# Substitutions in an antibody Fv against a multi-ubiquitin domain protein

The starting design is an antibody Fv whose VH loops lie along a strand of the target, a multi-ubiquitin domain-containing protein from Hyphomicrobiales. All structures and binding effects here come from computation, not measurement.

Target sequence: MSRSSLPPVAALLDRGKTMAEKHESKLIINKKEYEWPQRVITGTEIKVLANSPADWVVNEIVPGPGGDPEISNDQKVDLDQQSEPKGIKRFTTRKATTSPGAA

Starting design: VH: EVQLVESGGGLVQPGGSLRLSCAASGFSLGYLILHWVRQAPGKGLEWVASIEISVGETSYADSVKGRFTISADTSKNTAYLQMNSLRAEDTAVYYCARLVISIGNLGARRIYWGQGTLVTVSS VL: DIQMTQSPSSLSASVGDRVTITCRASQSISDWLAWYQQKPGKAPKLLIYSASTLQSGVPSRFSGSRSGTDFTLTISSLQPEDFATYYCQQDDADPWTFGQGTKVEIK

Numbering is sequential along each chain. Binder residues carry VH or VL, and unprefixed residues belong to the target.

VH Ile101 pairs backbone to backbone with Glu33 and Glu35, which form salt bridges with VH Arg98 and VH Arg110, respectively. Nearby, VH Ile33 rests against Ile28, Lys31 and Lys32, and VH Glu52 pairs with Arg90. The light chain reaches Lys32 and Asn51.

Each design is compared with the reference, the best design so far.

## VH Glu52 to Trp

VH Glu52, in CDR-H2, touches Ile28 and forms a salt bridge with Arg90. Does Trp here leave binding unchanged?

Prediction: No, modelled binding goes down, and the reference stays. No reliable pose emerges. Trp cannot balance the charge of Arg90 and may be too bulky.

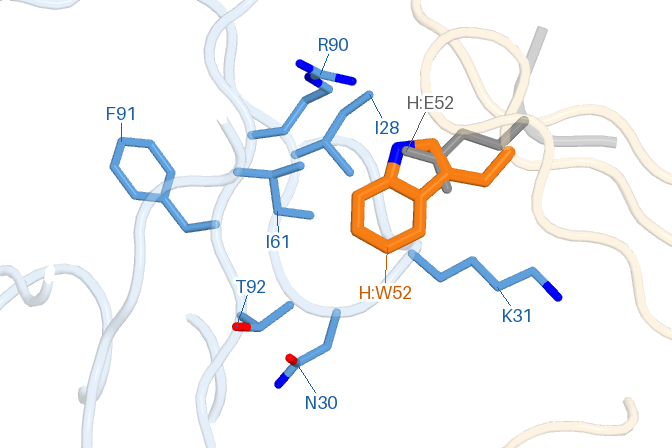
VH Glu52 to Trp near Ile28 and Arg90, with the old side chain gray, the new one orange and target residues blue. Only one of the repeated predictions is pictured each time, with dashes for its possible hydrogen bonds; the text goes by what most predictions agree on, which may be fewer bonds.

## VH Ile101 to Asn

VH Ile101, in CDR-H3, lies against Lys32 and Tyr34 while its backbone bonds to Glu33 and Glu35. With Asn here, how does binding compare?

Prediction: It is comparable, so the reference stays. Asn keeps the backbone pairing and the Tyr34 contact, loses Lys32, and adds a hydrogen bond to the Glu33 backbone. The main chain probably does much of the work here.

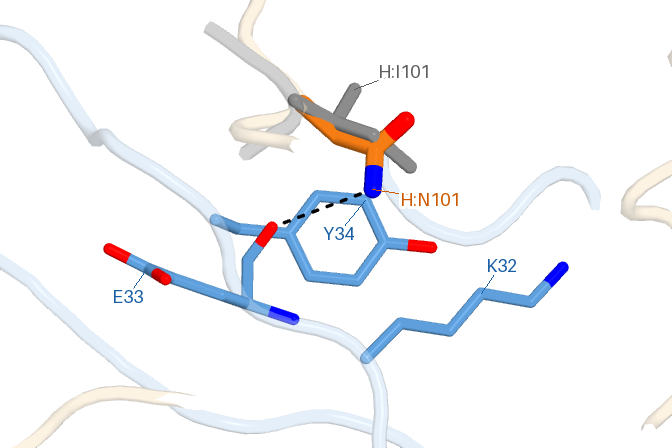
VH Ile101 to Asn beside Lys32, Glu33 and Tyr34.

## VH Leu32 to Lys and VL Ser30 to Thr

VH Leu32 contacts Glu33 and Ile88, while VL Ser30 only grazes Asn51. If the budget covers only improvements, does this Lys and Thr pair qualify?

Prediction: It qualifies; computed binding rises, and both substitutions carry forward. The Lys keeps only the Glu33 contact, and the Thr hydrogen-bonds to Asn51. That bond or the positive charge near Glu33 could help, but their effects cannot be separated.

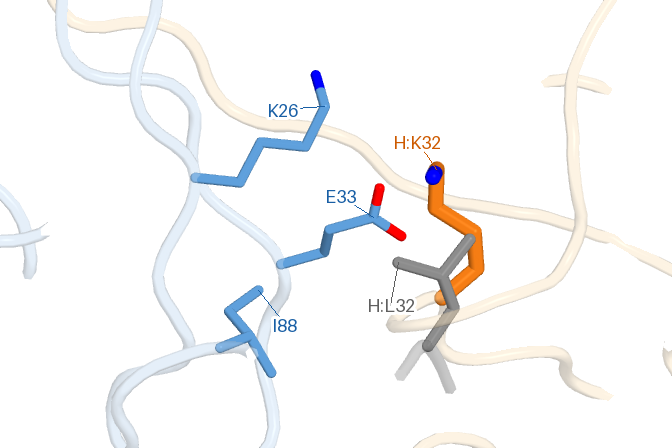
VH Leu32 to Lys with Lys26, Glu33 and Ile88.

## VH Tyr31 to Asn

VH Tyr31, in CDR-H1, leans on Ile88. Does Asn favor binding or disfavor it?

Prediction: It favors binding, and this design becomes the reference. Asn still touches Ile88, and VH Arg98 settles against Glu33. A small shift in fit may contribute, though the contacts give no clear cause.

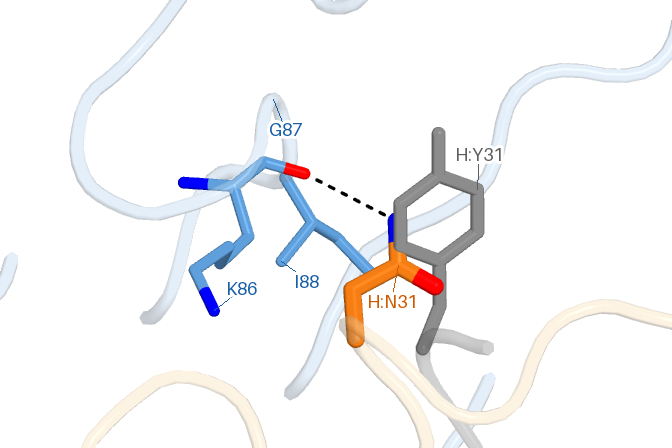
VH Tyr31 to Asn beside Lys86, Gly87 and Ile88.

## VH Val100 to Gly

VH Val100 sits against Glu35. If Gly replaces it, does binding go down?

Prediction: Yes, it drops sharply, with no dependable pose, and Val stays. Branched Val favors an extended backbone, so flexible Gly may loosen the neighboring strand pairing as well as removing a contact.

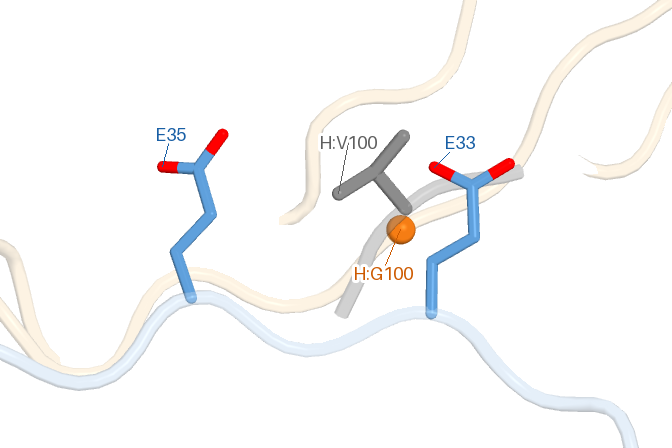
VH Val100 to Gly near Glu33 and Glu35.

## VL Asp92 to Tyr

VL Asp92, in CDR-L3, makes a backbone hydrogen bond with Lys32. Does Tyr leave binding unchanged?

Prediction: No, modelled binding goes up, and Tyr joins the reference. It merely brushes Lys32 and Trp56, so the contacts do not explain the gain.

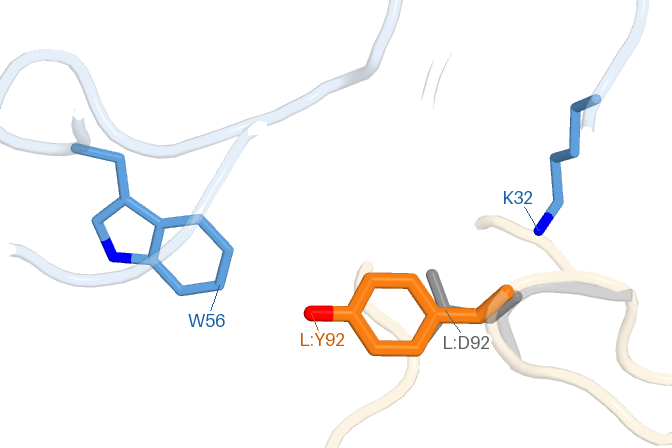
VL Asp92 to Tyr with Lys32 and Trp56.

## VH Ile33 to Glu, VH Glu52 to Gln, VH Arg110 to Tyr and VL Asp31 to Gly

VH Ile33 nestles among Ile28, Lys31, Lys32 and Glu33, with a backbone hydrogen bond to the last. VH Glu52 pairs with Arg90, VH Arg110 pairs with Glu35, and VL Asp31 hydrogen-bonds to Asn51. After all four substitutions, how does binding compare?

Prediction: It is far worse, with no trustworthy pose, and the reference stays. The design removes two salt-bridge partners and puts an acid near Glu33. Any of the four changes could contribute.

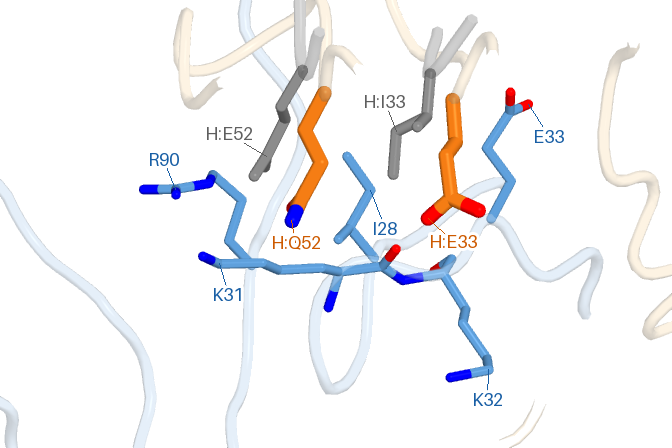
VH Ile33 to Glu and VH Glu52 to Gln, laid onto the earlier pose near Ile28, Glu33 and Arg90.

## VH Asn31 to Tyr

VH Asn31 touches Ile88. On a budget reserved for improvements, does restoring Tyr qualify?

Prediction: It doesn't; computed binding falls steeply, and Asn stays. Tyr spreads across Lys86, Gly87 and Ile88, yet the wider contact brings no benefit. The result agrees with the earlier preference for Asn, without explaining it.

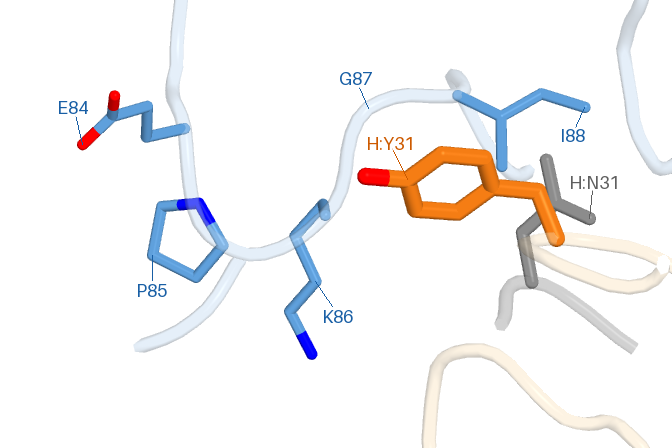
VH Asn31 to Tyr beside Lys86, Gly87 and Ile88.

## VH Asn31 to Tyr and VH Glu57 to Asp

VH Asn31 contacts Ile88, and VH Glu57 forms a salt bridge with Arg90. Do Tyr and Asp together favor binding or disfavor it?

Prediction: They strongly disfavor it, and neither is kept. Tyr touches Ile88, Asp pairs with Lys31 instead of Arg90, and VH Ile103 reaches Leu13. Tyr alone produces a large predicted loss in this reference, so Asp need not be responsible.

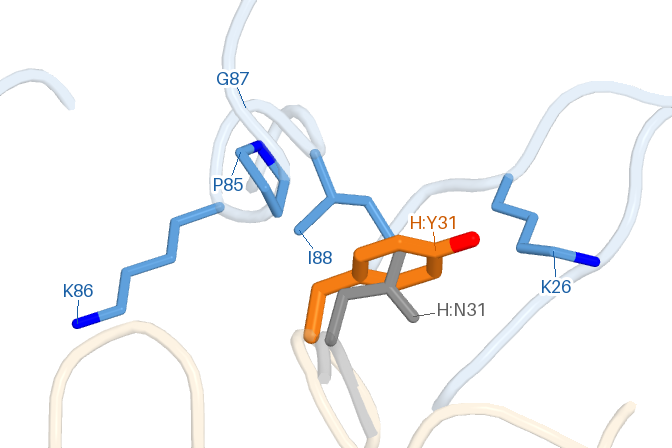
VH Asn31 to Tyr near Pro85, Lys86 and Ile88.

## VH Asn31 to Tyr, VH Ile103 to Val, VH Gly107 to Ile and VH Ala108 to Ile

VH Asn31 meets Ile88, and VH Ile103 rests on Trp36 and Leu49. VH Gly107 and VH Ala108 have no lasting target contact. With these four substitutions, does binding go down?

Prediction: No, it goes up, and all four enter the reference. VH Val103 keeps both contacts, adds Pro37 and pairs its backbone with Glu35. VH Ile107 reaches the helix residue Val9, VH Ile108 stays clear of the target, and VH Tyr31 touches Ile88.

Extended strand pairing and new hydrophobic contact plausibly outweigh or remove the cost of Tyr, though no single CDR-H3 substitution can take the credit.

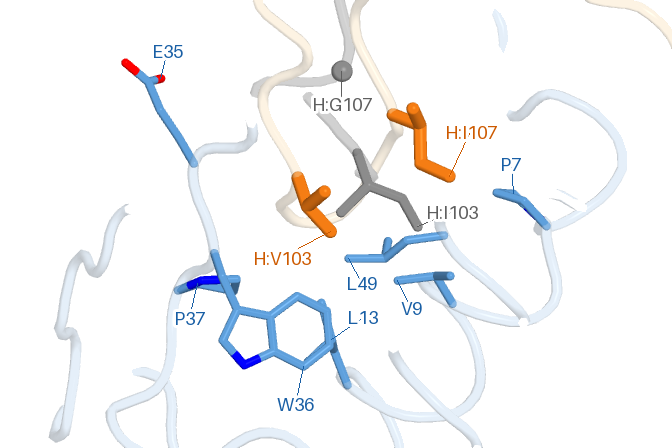
VH Ile103 to Val and VH Gly107 to Ile near Val9, Glu35 and Trp36, with the old binder laid onto the new pose.

## VH Val100 to Arg and VL Asp31 to Lys

VH Val100 lies against Glu33 and Glu35, while VL Asp31 skims Asn51. Do Arg and Lys leave binding unchanged?

Prediction: No, modelled binding falls a long way, and the reference stays. The Arg forms a salt bridge with Glu35, and the new Lys still only skims Asn51. VH Lys32 pairs with Glu33 but comes close to the like-charged Lys26.

Meanwhile, VH Ile33 loses its hold on Glu33, and VL Thr30 no longer rests against Asn51. The new salt bridges seem unable to offset the disturbed fit, which either substitution could cause.

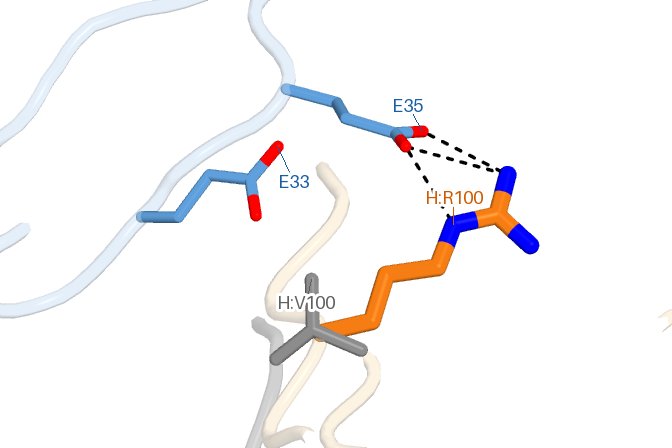
VH Val100 to Arg with Glu33 and Glu35.

## VH Glu57 to Asp

VH Glu57 pairs with Arg90. With Asp as the only substitution, how does binding compare?

Prediction: It is about the same, and Glu stays. Asp bridges both Lys31 and Arg90, suggesting that either acid suits this basic patch.

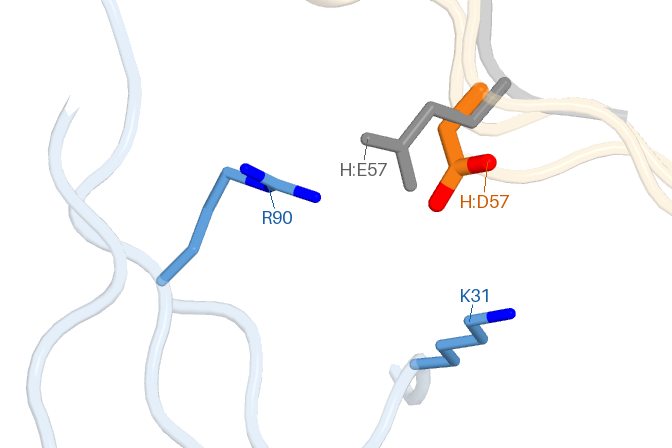
VH Glu57 to Asp with Lys31 and Arg90.

## VH Ile33 to Trp, VH Val100 to His, VH Ser102 to Ala and VL Tyr92 to Trp

VH Ile33 contacts Ile28 and Lys31 through Glu33, and VH Val100 contacts Glu33 and Glu35. VH Ser102 hydrogen-bonds to Glu35, and VL Tyr92 has a backbone hydrogen bond with Lys32. If only improvements are worth making, does this set qualify?

Prediction: It doesn't; computed binding is much weaker, no convincing pose appears, and the reference stays. Rings replacing two compact VH side chains may crowd the target strand, but no individual cause is isolated.

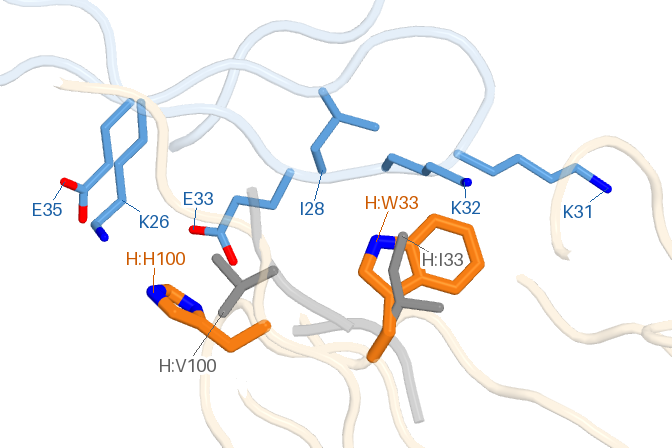
VH Ile33 to Trp and VH Val100 to His near Ile28, Lys32, Glu33 and Glu35.

## VH Leu99 to Tyr and VL Ala93 to Gln

VH Leu99 lightly touches Lys32 and Glu33, and VL Ala93 grazes Lys32. Do Tyr and Gln favor binding or disfavor it?

Prediction: They disfavor it and are dropped. Tyr presses against Lys32, Gln only grazes it, and VL Trp32 loses contact with Ala50. Extra bulk around Lys32 may nudge the light chain out of place.

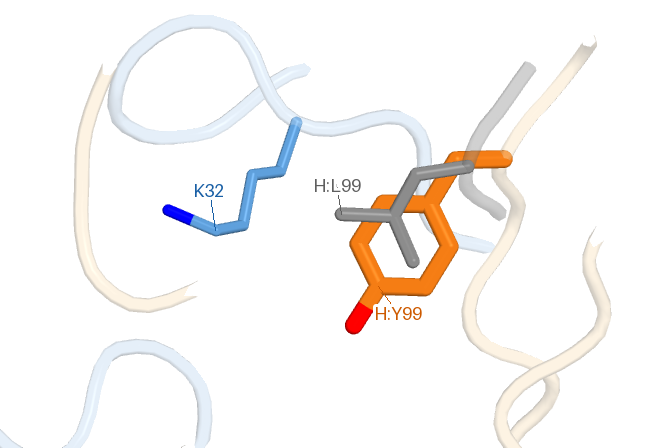
VH Leu99 to Tyr beside Lys32.

## VH Gly30 to Arg and VH Ser102 to Ile

VH Gly30 has no consistent target contact, and VH Ser102 hydrogen-bonds to Glu35. With Arg and Ile introduced, does binding go down?

Prediction: No, it goes up, and this design becomes the reference. Ile lies against Glu35, VH Arg98 regains close contact with Glu33, and the new Arg makes no steady contact. Branched Ile may stabilize the paired strand, though an indirect effect of VH Arg30 remains possible.

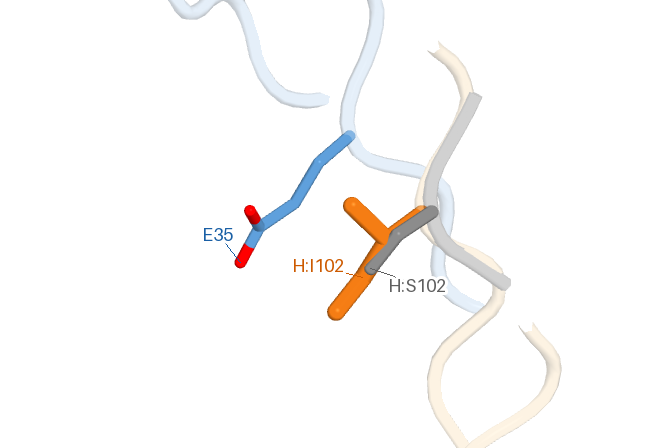
VH Ser102 to Ile beside Glu35.

## VH Ile33 to Asp

VH Ile33 fits against Ile28, Lys31, Lys32 and Glu33, with a backbone hydrogen bond to Glu33. Does Asp leave binding unchanged?

Prediction: No, modelled binding drops heavily, the pose becomes uncertain, and Ile stays. Despite the nearby lysines, this site probably needs a nonpolar surface against Ile28 and the lysines' carbon chains. Asp may also repel Glu33.

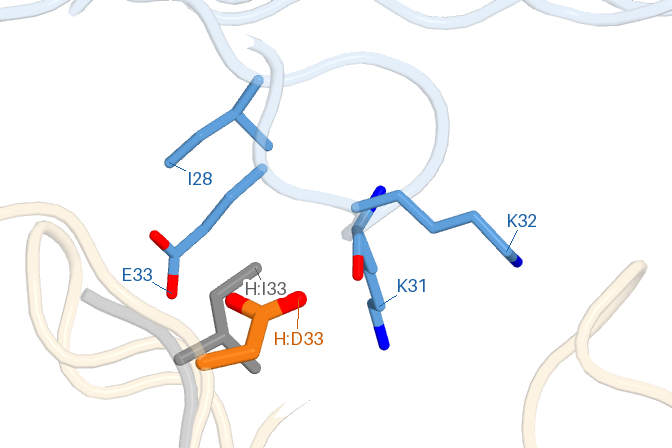
VH Ile33 to Asp, laid onto the earlier pose among Ile28, Lys31, Lys32 and Glu33.

## VH Arg98 to Lys

VH Arg98 lies against Glu33 and forms a salt bridge with it. With Lys here, how does binding compare?

Prediction: It is worse, and Arg stays. Lys keeps the salt bridge but loses the close packing, suggesting that Arg's broad, flat tip matters alongside its charge.

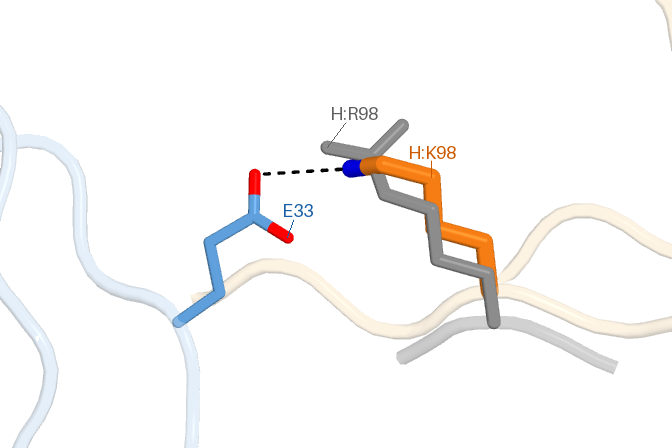
VH Arg98 to Lys beside Glu33.

## What this target wants from a binder

The best design is the reference established by VH Gly30 to Arg and VH Ser102 to Ile. It is predicted to bind far better than the start, with a confidently modelled interface. It also carries VH Lys32, VH Val103, VH Ile107, VH Ile108, VL Thr30 and VL Tyr92, while VH position 31 is back to Tyr.

Final design: VH: EVQLVESGGGLVQPGGSLRLSCAASGFSLRYKILHWVRQAPGKGLEWVASIEISVGETSYADSVKGRFTISADTSKNTAYLQMNSLRAEDTAVYYCARLVIIVGNLIIRRIYWGQGTLVTVSS VL: DIQMTQSPSSLSASVGDRVTITCRASQSITDWLAWYQQKPGKAPKLLIYSASTLQSGVPSRFSGSRSGTDFTLTISSLQPEDFATYYCQQDYADPWTFGQGTKVEIK

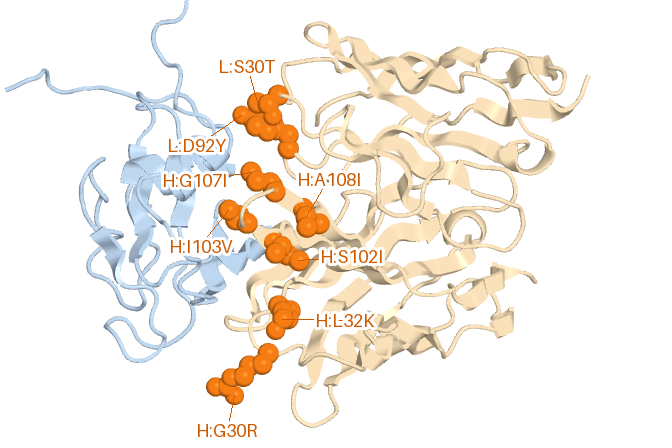
The whole final complex, with the target pale blue, the binder pale orange and side chains that differ from the start as orange spheres.

The predictions favor a CDR-H3 that pairs its backbone with the Glu33 to Glu35 strand. Branched residues at VH positions 100 to 103 suit this arrangement, although position 101 also accepts Asn. VH Val103 and VH Ile107 extend hydrophobic contact to Val9, Leu13, Trp36, Pro37 and Leu49.

Around that strand, the predictions favor compact, nonpolar Ile at VH 33, Arg at VH 98 facing Glu33, and acids toward the basic patch: Glu at VH 52 and either Glu or Asp at VH 57. The light chain holds the edge, with VL Thr30 and VL Trp32 at Asn51, and VL Asp91 and the favored VL Tyr92 at Lys32. At VH 31, Asn is preferred when tested alone, and Tyr appears in an improved design only alongside the remodelled CDR-H3.

The predictions argue against Gly at VH 100, an acid at VH 33, Trp at VH 52 and Lys at VH 98. Less certainly, they also discourage added bulk around Lys32 and salt bridges gained at the expense of the existing fit.